# Designing a nanobody against a Vibrio divalent cation tolerance protein

The target is a divalent cation tolerance protein from Vibrio, or possibly one domain of it: MNAPFCMVLTTTNNPQTTKRLIDAILIQKLAACVQCSSIDSHYLWQGKVCNDKETLLVIKTTDASYAALERLIIDLHDYETPQVIKVPFSEGAFAYLQWINQTTQTDSES

The starting nanobody, numbered sequentially along its chain: EVQLVESGGGLVQAGGSLRLSCVASGITRKLIVIAWYRQPPGNERDWVATIWGARANYADSVKGRFTVSRDNAKNTLYLQMNSLEPEDTATYYCWDFKDMIWGQGTLVTVSS

The two are predicted to dock like this:
Amino acid sequence: MNAPFCMVLTTTNNPQTTKRLIDAILIQKLAACVQCSSIDSHYLWQGKVCNDKETLLVIKTTDASYAALERLIIDLHDYETPQVIKVPFSEGAFAYLQWINQTTQTDSES
Amino acid sequence: EVQLVESGGGLVQAGGSLRLSCVASGITRKLIVIAWYRQPPGNERDWVATIWGARANYADSVKGRFTVSRDNAKNTLYLQMNSLEPEDTATYYCWDFKDMIWGQGTLVTVSS
């Protein structure tokens, strides 16, 4: 039976970090898919409302992969405090969920 | 400035073994996610193996024959290559995901 699933959200502000995260996440089999969207971020910092352009990464994976995925994102991110948020989900098309499970199987025998 | 230097390549007969090393110098931080790639003659670079902490992943073509490991005290990444085949002939490179830097490469030639 499948482990619970999640989307993991993180943001970047440059193409190098975006590529670095995507490649490492997929090569390490920590996610089945990384979807990218351009966003405008608005937030309060030091008494001011700030606005930055960012890339939102929506990462499709399993709950079992989350802790390792979070650590990898933190290890490779160039922000001091990156957004890393788990959004759990329990339902989806069966073949899609099976693909997520199969794609996140690690080969780690070392 | 980070520099990656591969070594241990050479000529070996099919069925044989080699151990490649990738030494990082000029770095004050730990290597975090490091990979081996290889470029067969006249072809593109192909991913071979990646290590991050204790987590290792391998390309299908090398699973069970190659093992990646690291020695953090020496800032060195290793690739143990067993049961070598002529198709493994390539220049082998290490790649640092954090700094996005390639090594110079080391040539492995596997004769039949």

All structures and binding effects here are computed, not measured, and may be mistaken.

## Round 1: F97T

With F97T in the binder's CDR3, the modelled interaction gets much weaker. The original phenylalanine lies against the target's D23, A24 and I27, while its backbone hydrogen-bonds to R20. The threonine variant has no reliable docking position, probably because a small, polar side chain cannot cover that stretch of helix. The starting design stays.

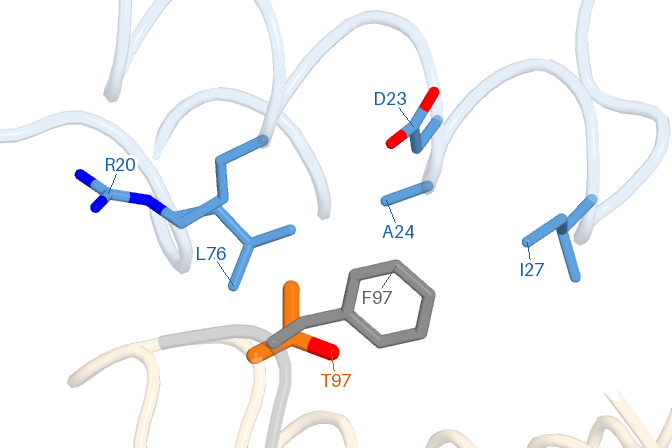
F97T near the target's R20, D23, A24 and I27, with the old side chain in gray, the new one in orange and target residues in blue. Dashes in these pictures mark polar contacts in a single prediction; the text follows the consensus of the predictions, so the two can differ.

## Round 2: N57H/F97E

The calculation strongly disfavors N57H/F97E, and the pair is dropped. N57, in CDR2, hydrogen-bonds to both the side chain and backbone of the target's Q28. Glutamate at 97 would trade the ring for a negative charge near the target's D23. The binder cannot be placed with confidence, and either replacement could be responsible.

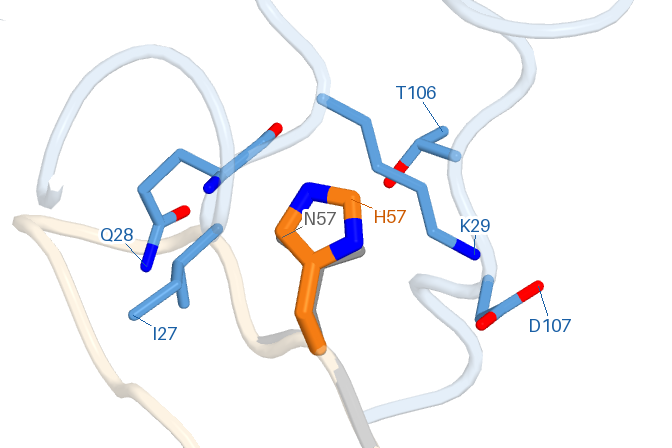
N57H, laid onto the earlier design's pose, near the target's I27, Q28 and K29.

## Round 3: F97D

F97D also makes the modelled interaction far weaker and is discarded. No trustworthy complex emerges, but aspartate seems poorly suited to the nonpolar A24 and I27 of the target. Since neutral threonine fares badly too, losing the ring is a likelier common cause than charge.

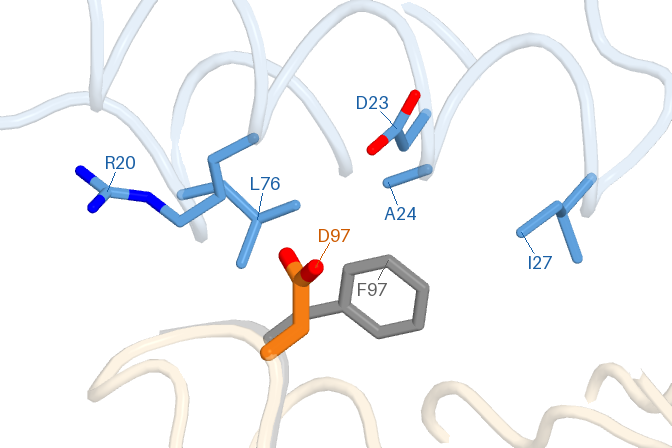
F97D beside the target's D23, A24 and I27.

## Round 4: V33A

V33A, in CDR1, leaves the modelled interaction about the same. Alanine touches the target's L76 just as valine does, so valine's extra bulk apparently adds little. Hydrogen bonds appear elsewhere, from the binder's T50 to Q28 and from its CDR2 backbone to the target's tail, without a net benefit. Valine stays.

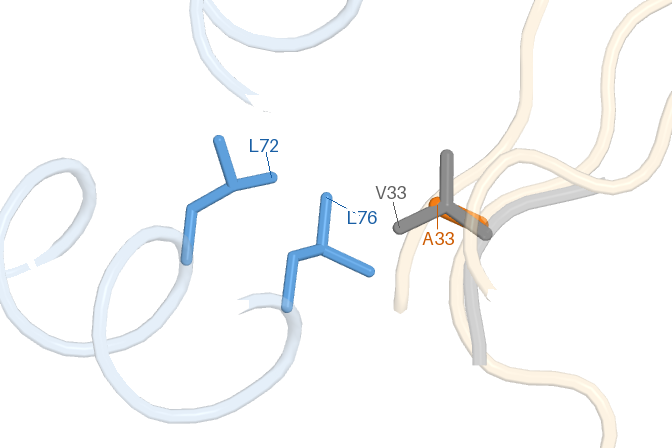
V33A with the target's L72 and L76.

## Round 5: T50F

T50F is disfavored by the calculation and left behind. Threonine at this CDR2 position rests against the target's I27. A phenyl ring could suit such a nonpolar partner, but there may be too little room for it. The variant's placement is too uncertain to tell.

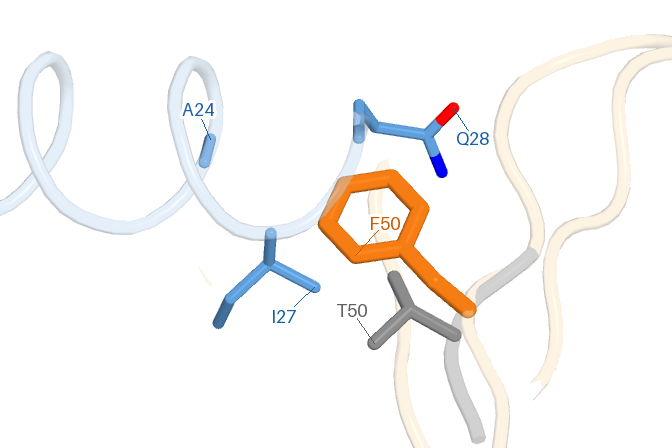
T50F near the target's A24, I27 and Q28.

## Round 6: W52V/N57T

Under W52V/N57T, the modelled interaction weakens sharply. The binder's W52 spreads across the target's A68, R71 and L72 and hydrogen-bonds to D75. Valine has neither that breadth nor a hydrogen-bond donor in its side chain. This is a plausible cause, but N57 and its bonds to Q28 change too, and no dependable pose results. Neither replacement is kept.

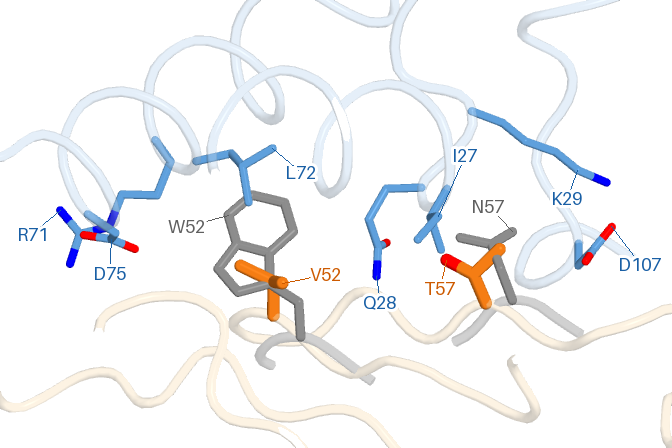
W52V/N57T with the target's Q28, R71, L72 and D75.

## Round 7: N57S

The calculation is roughly indifferent to N57S. Serine still hydrogen-bonds to the target's Q28, though it gives up asparagine's bond to the backbone and its snug contact there. The binder's T50 and R55 also lose touch with I27 and L30, respectively. A small polar residue seems adequate at 57, but asparagine remains.

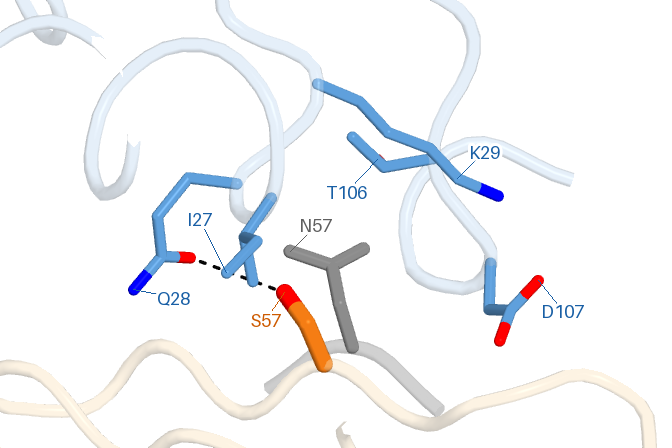
N57S beside the target's I27, Q28 and K29.

## Round 8: I51S

I51S makes little difference to the modelled interaction and is not adopted. This CDR2 isoleucine only grazes the target's Q28, and serine makes no lasting contact. Nearby, the binder's W52 reaches Q28 and L30, and N57 bonds to the backbone of I27, with no overall gain.

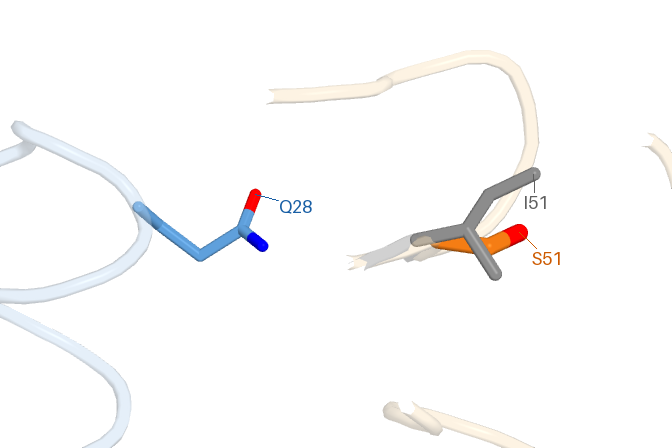
I51S with the target's Q28.

## Round 9: V33M

With V33M, the modelled interaction gets stronger. Valine reaches only the target's L76, whereas methionine touches A24, Q28, L72 and L76. Its long, flexible, nonpolar side chain probably fills a space between the helices that valine and alanine leave open.

Elsewhere, the binder's W52 gains contact with Q28 and M100 with R20, while N57 loses its bond to the Q28 backbone and K63 its salt bridge with D107. The V33M variant becomes the best design so far.

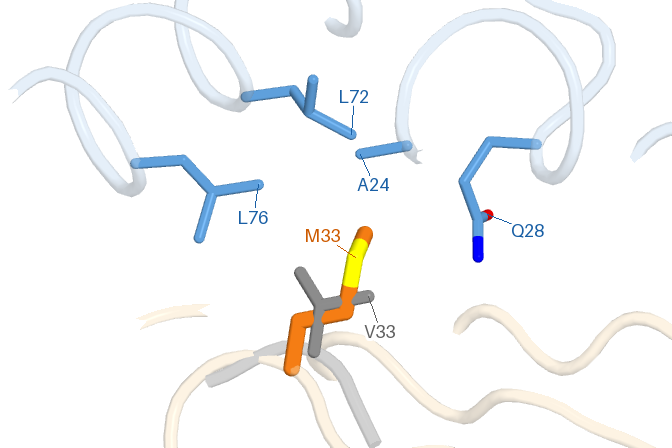
V33M among the target's A24, Q28, L72 and L76.

## Round 10: A56T

Adding A56T leaves the modelled interaction essentially unchanged. Neither alanine nor threonine holds a contact with the target from this CDR2 position, so the new hydroxyl has no steady partner there. The replacement is set aside.

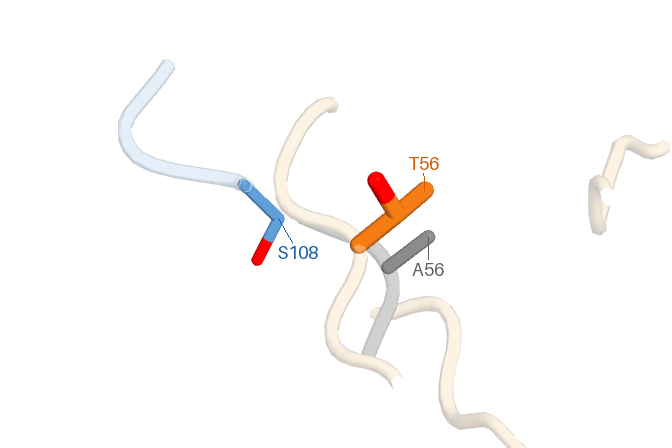
A56T with the target's S108.

## Round 11: W52Y

W52Y is neither favored nor disfavored by the calculation. Tyrosine keeps the contact with the target's L72 and the hydrogen bond to D75, and adds a bond to the L72 backbone. It gives up tryptophan's reach to Q28, L30, A68 and R71, and the binder's M33 slips away from L76. An aromatic ring with a hydrogen-bond donor appears sufficient, though tryptophan is retained.

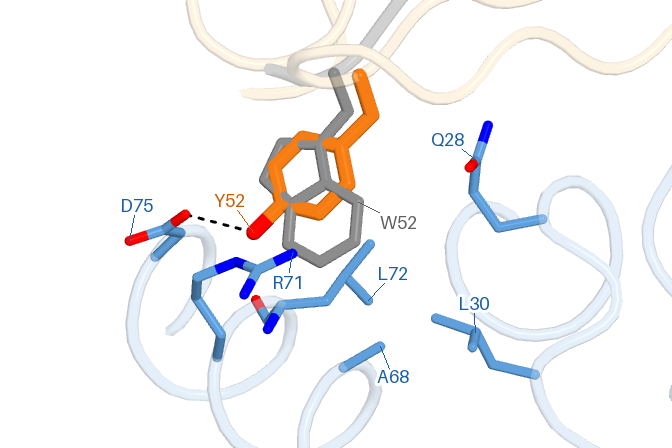
W52Y near the target's A68, R71, L72 and D75.

## Round 12: R55L

After R55L, the modelled interaction is about as strong as before. The CDR2 arginine hydrogen-bonds to the side chain and backbone of the target's Q28 and leans on L30, while leucine makes no persistent contact. The binder's M100 picks up the target's K19, but the contacts do not clearly explain why so much can be lost so cheaply. Arginine stays.

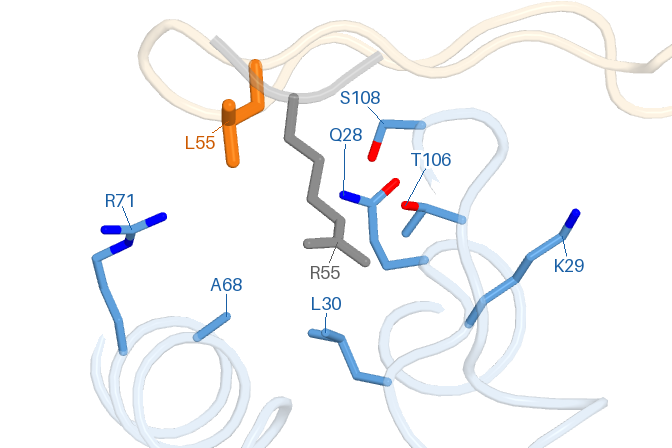
R55L near the target's Q28, K29 and L30.

## Round 13: R55P

R55P likewise produces no clear shift in the modelled interaction and is not carried forward. Proline abandons arginine's contacts with the target's Q28 and L30, while the binder's F97 regains a backbone bond to R20 and M100 meets K19. Position 55 seems to tolerate even a residue that constrains the backbone.

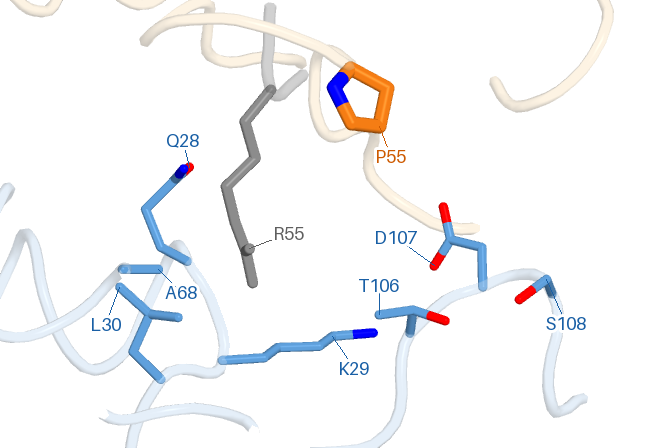
R55P with the target's Q28, K29 and L30.

## Round 14: A54V/R55Y

For A54V/R55Y, the calculation shows no real preference, and the pair is passed over. Position 54 has no stable contact with the target as either alanine or valine. Tyrosine at 55 only brushes the target's Q28, S108 and E109. Once again, arginine's hydrogen bonds look dispensable.

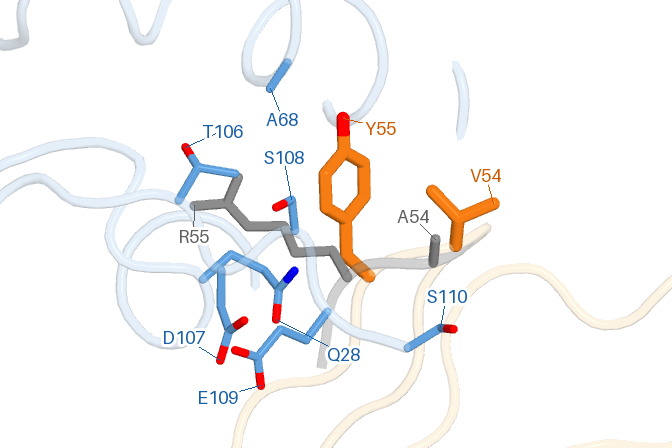
A54V/R55Y near the target's Q28, S108 and E109.

## Round 15: G53R

G53R, in CDR2, is favored by the calculation. Glycine makes no steady contact, but arginine extends to form a salt bridge with the target's D75, which already accepts a hydrogen bond from the binder's W52. That attraction seems to outweigh the like charge of the target's nearby R71. The binder's K63 also recovers its salt bridge with D107. G53R joins V33M in the best design so far.

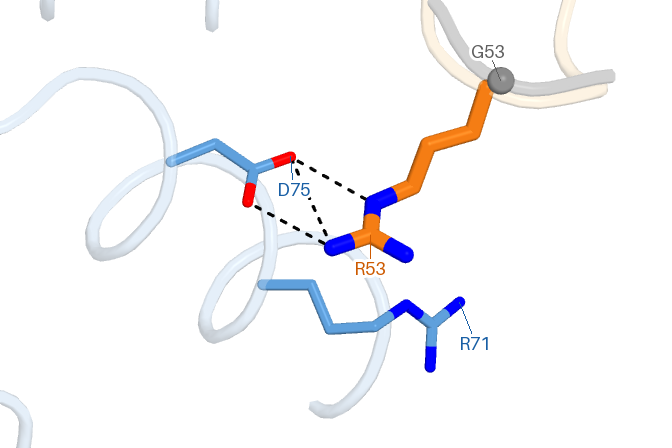
G53R with the target's R71 and D75.

## Round 16: A56P/N57Q

A56P/N57Q strengthens the modelled interaction. Where asparagine contacts only the target's Q28, the longer glutamine lies along I27, Q28 and K29 and hydrogen-bonds to the Q28 backbone. The binder's R55 adds a bond from its own backbone to Q28.

Proline, like alanine, has no sustained contact with the target, though it may stiffen the loop. The two effects cannot be separated, and both replacements enter the best design so far.

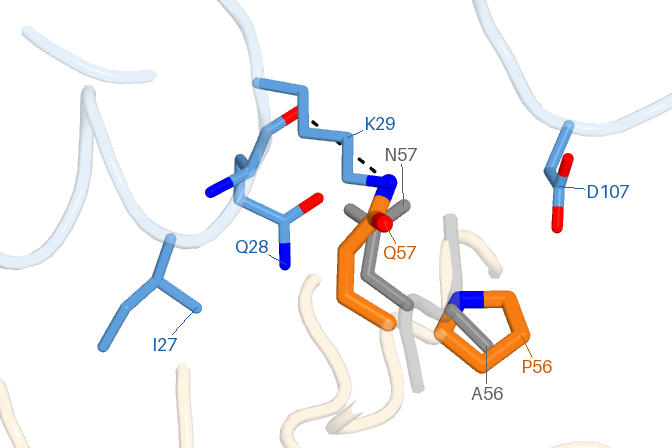
A56P/N57Q beside the target's I27, Q28 and K29.

## Round 17: Q57R/M100E

With Q57R/M100E, the modelled interaction holds roughly level. Arginine covers the same target residues as glutamine and bonds to the backbone of I27 instead of Q28, but brings a positive charge close to K29. In CDR3, glutamate forms a salt bridge with the target's R20 while losing methionine's contact with Q16, and the binder's K98 loses its backbone bond to R20. Gains and losses may cancel, and neither replacement is kept.

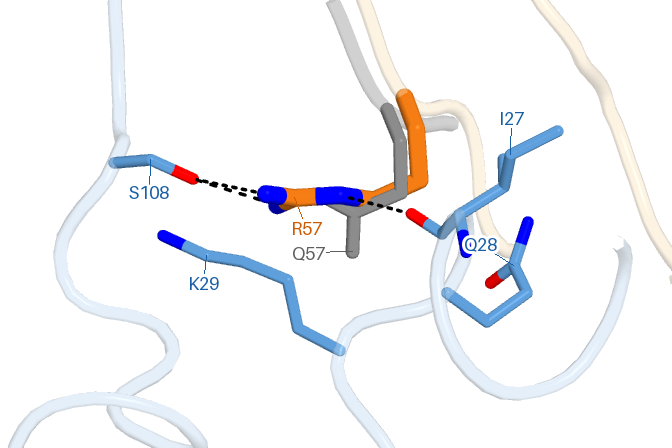
Q57R with the target's I27, Q28 and K29.

## The resulting design

The best design overall carries V33M/G53R/A56P/N57Q: EVQLVESGGGLVQAGGSLRLSCVASGITRKLIMIAWYRQPPGNERDWVATIWRARPQYADSVKGRFTVSRDNAKNTLYLQMNSLEPEDTATYYCWDFKDMIWGQGTLVTVSS

Its modelled interaction is far stronger than the starting nanobody's, and the predicted interface is moderately confident.

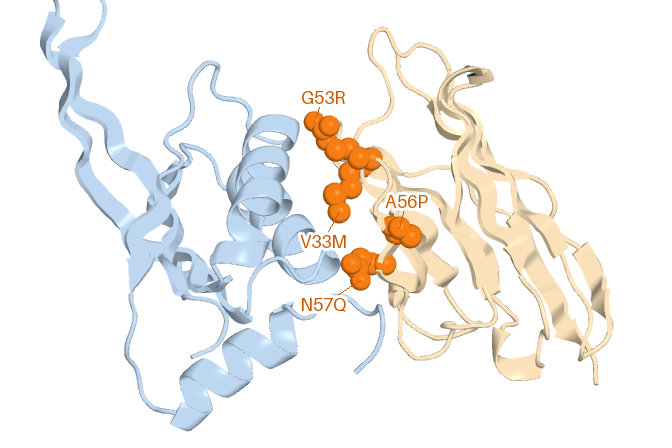
The final complex, with the target in pale blue, the binder in pale orange and the side chains that differ from the start as orange spheres.

## What this target wants from a binder

The predictions favor nonpolar coverage of the target's helices. That means phenylalanine at binder position 97, against D23, A24 and I27, and a long, flexible methionine at 33, reaching A24, Q28 and L76. At 52, they accept either tryptophan or tyrosine, aromatic residues that can touch L72 and hydrogen-bond to D75.

Among polar contacts, the calculation favors arginine at binder position 53, paired with the target's D75. It also favors glutamine at 57, along I27 to K29, although only in combination with proline at 56. Binder positions 51, 54 and 55 tolerate the replacements tried, so the hydrogen bonds made by R55 seem less important than they look.

The predictions argue against small polar or acidic residues at binder position 97 and a bulky ring at 50, beside the target's I27. Removing the aromatic side chain at 52 also looks risky, though that evidence comes from a paired replacement.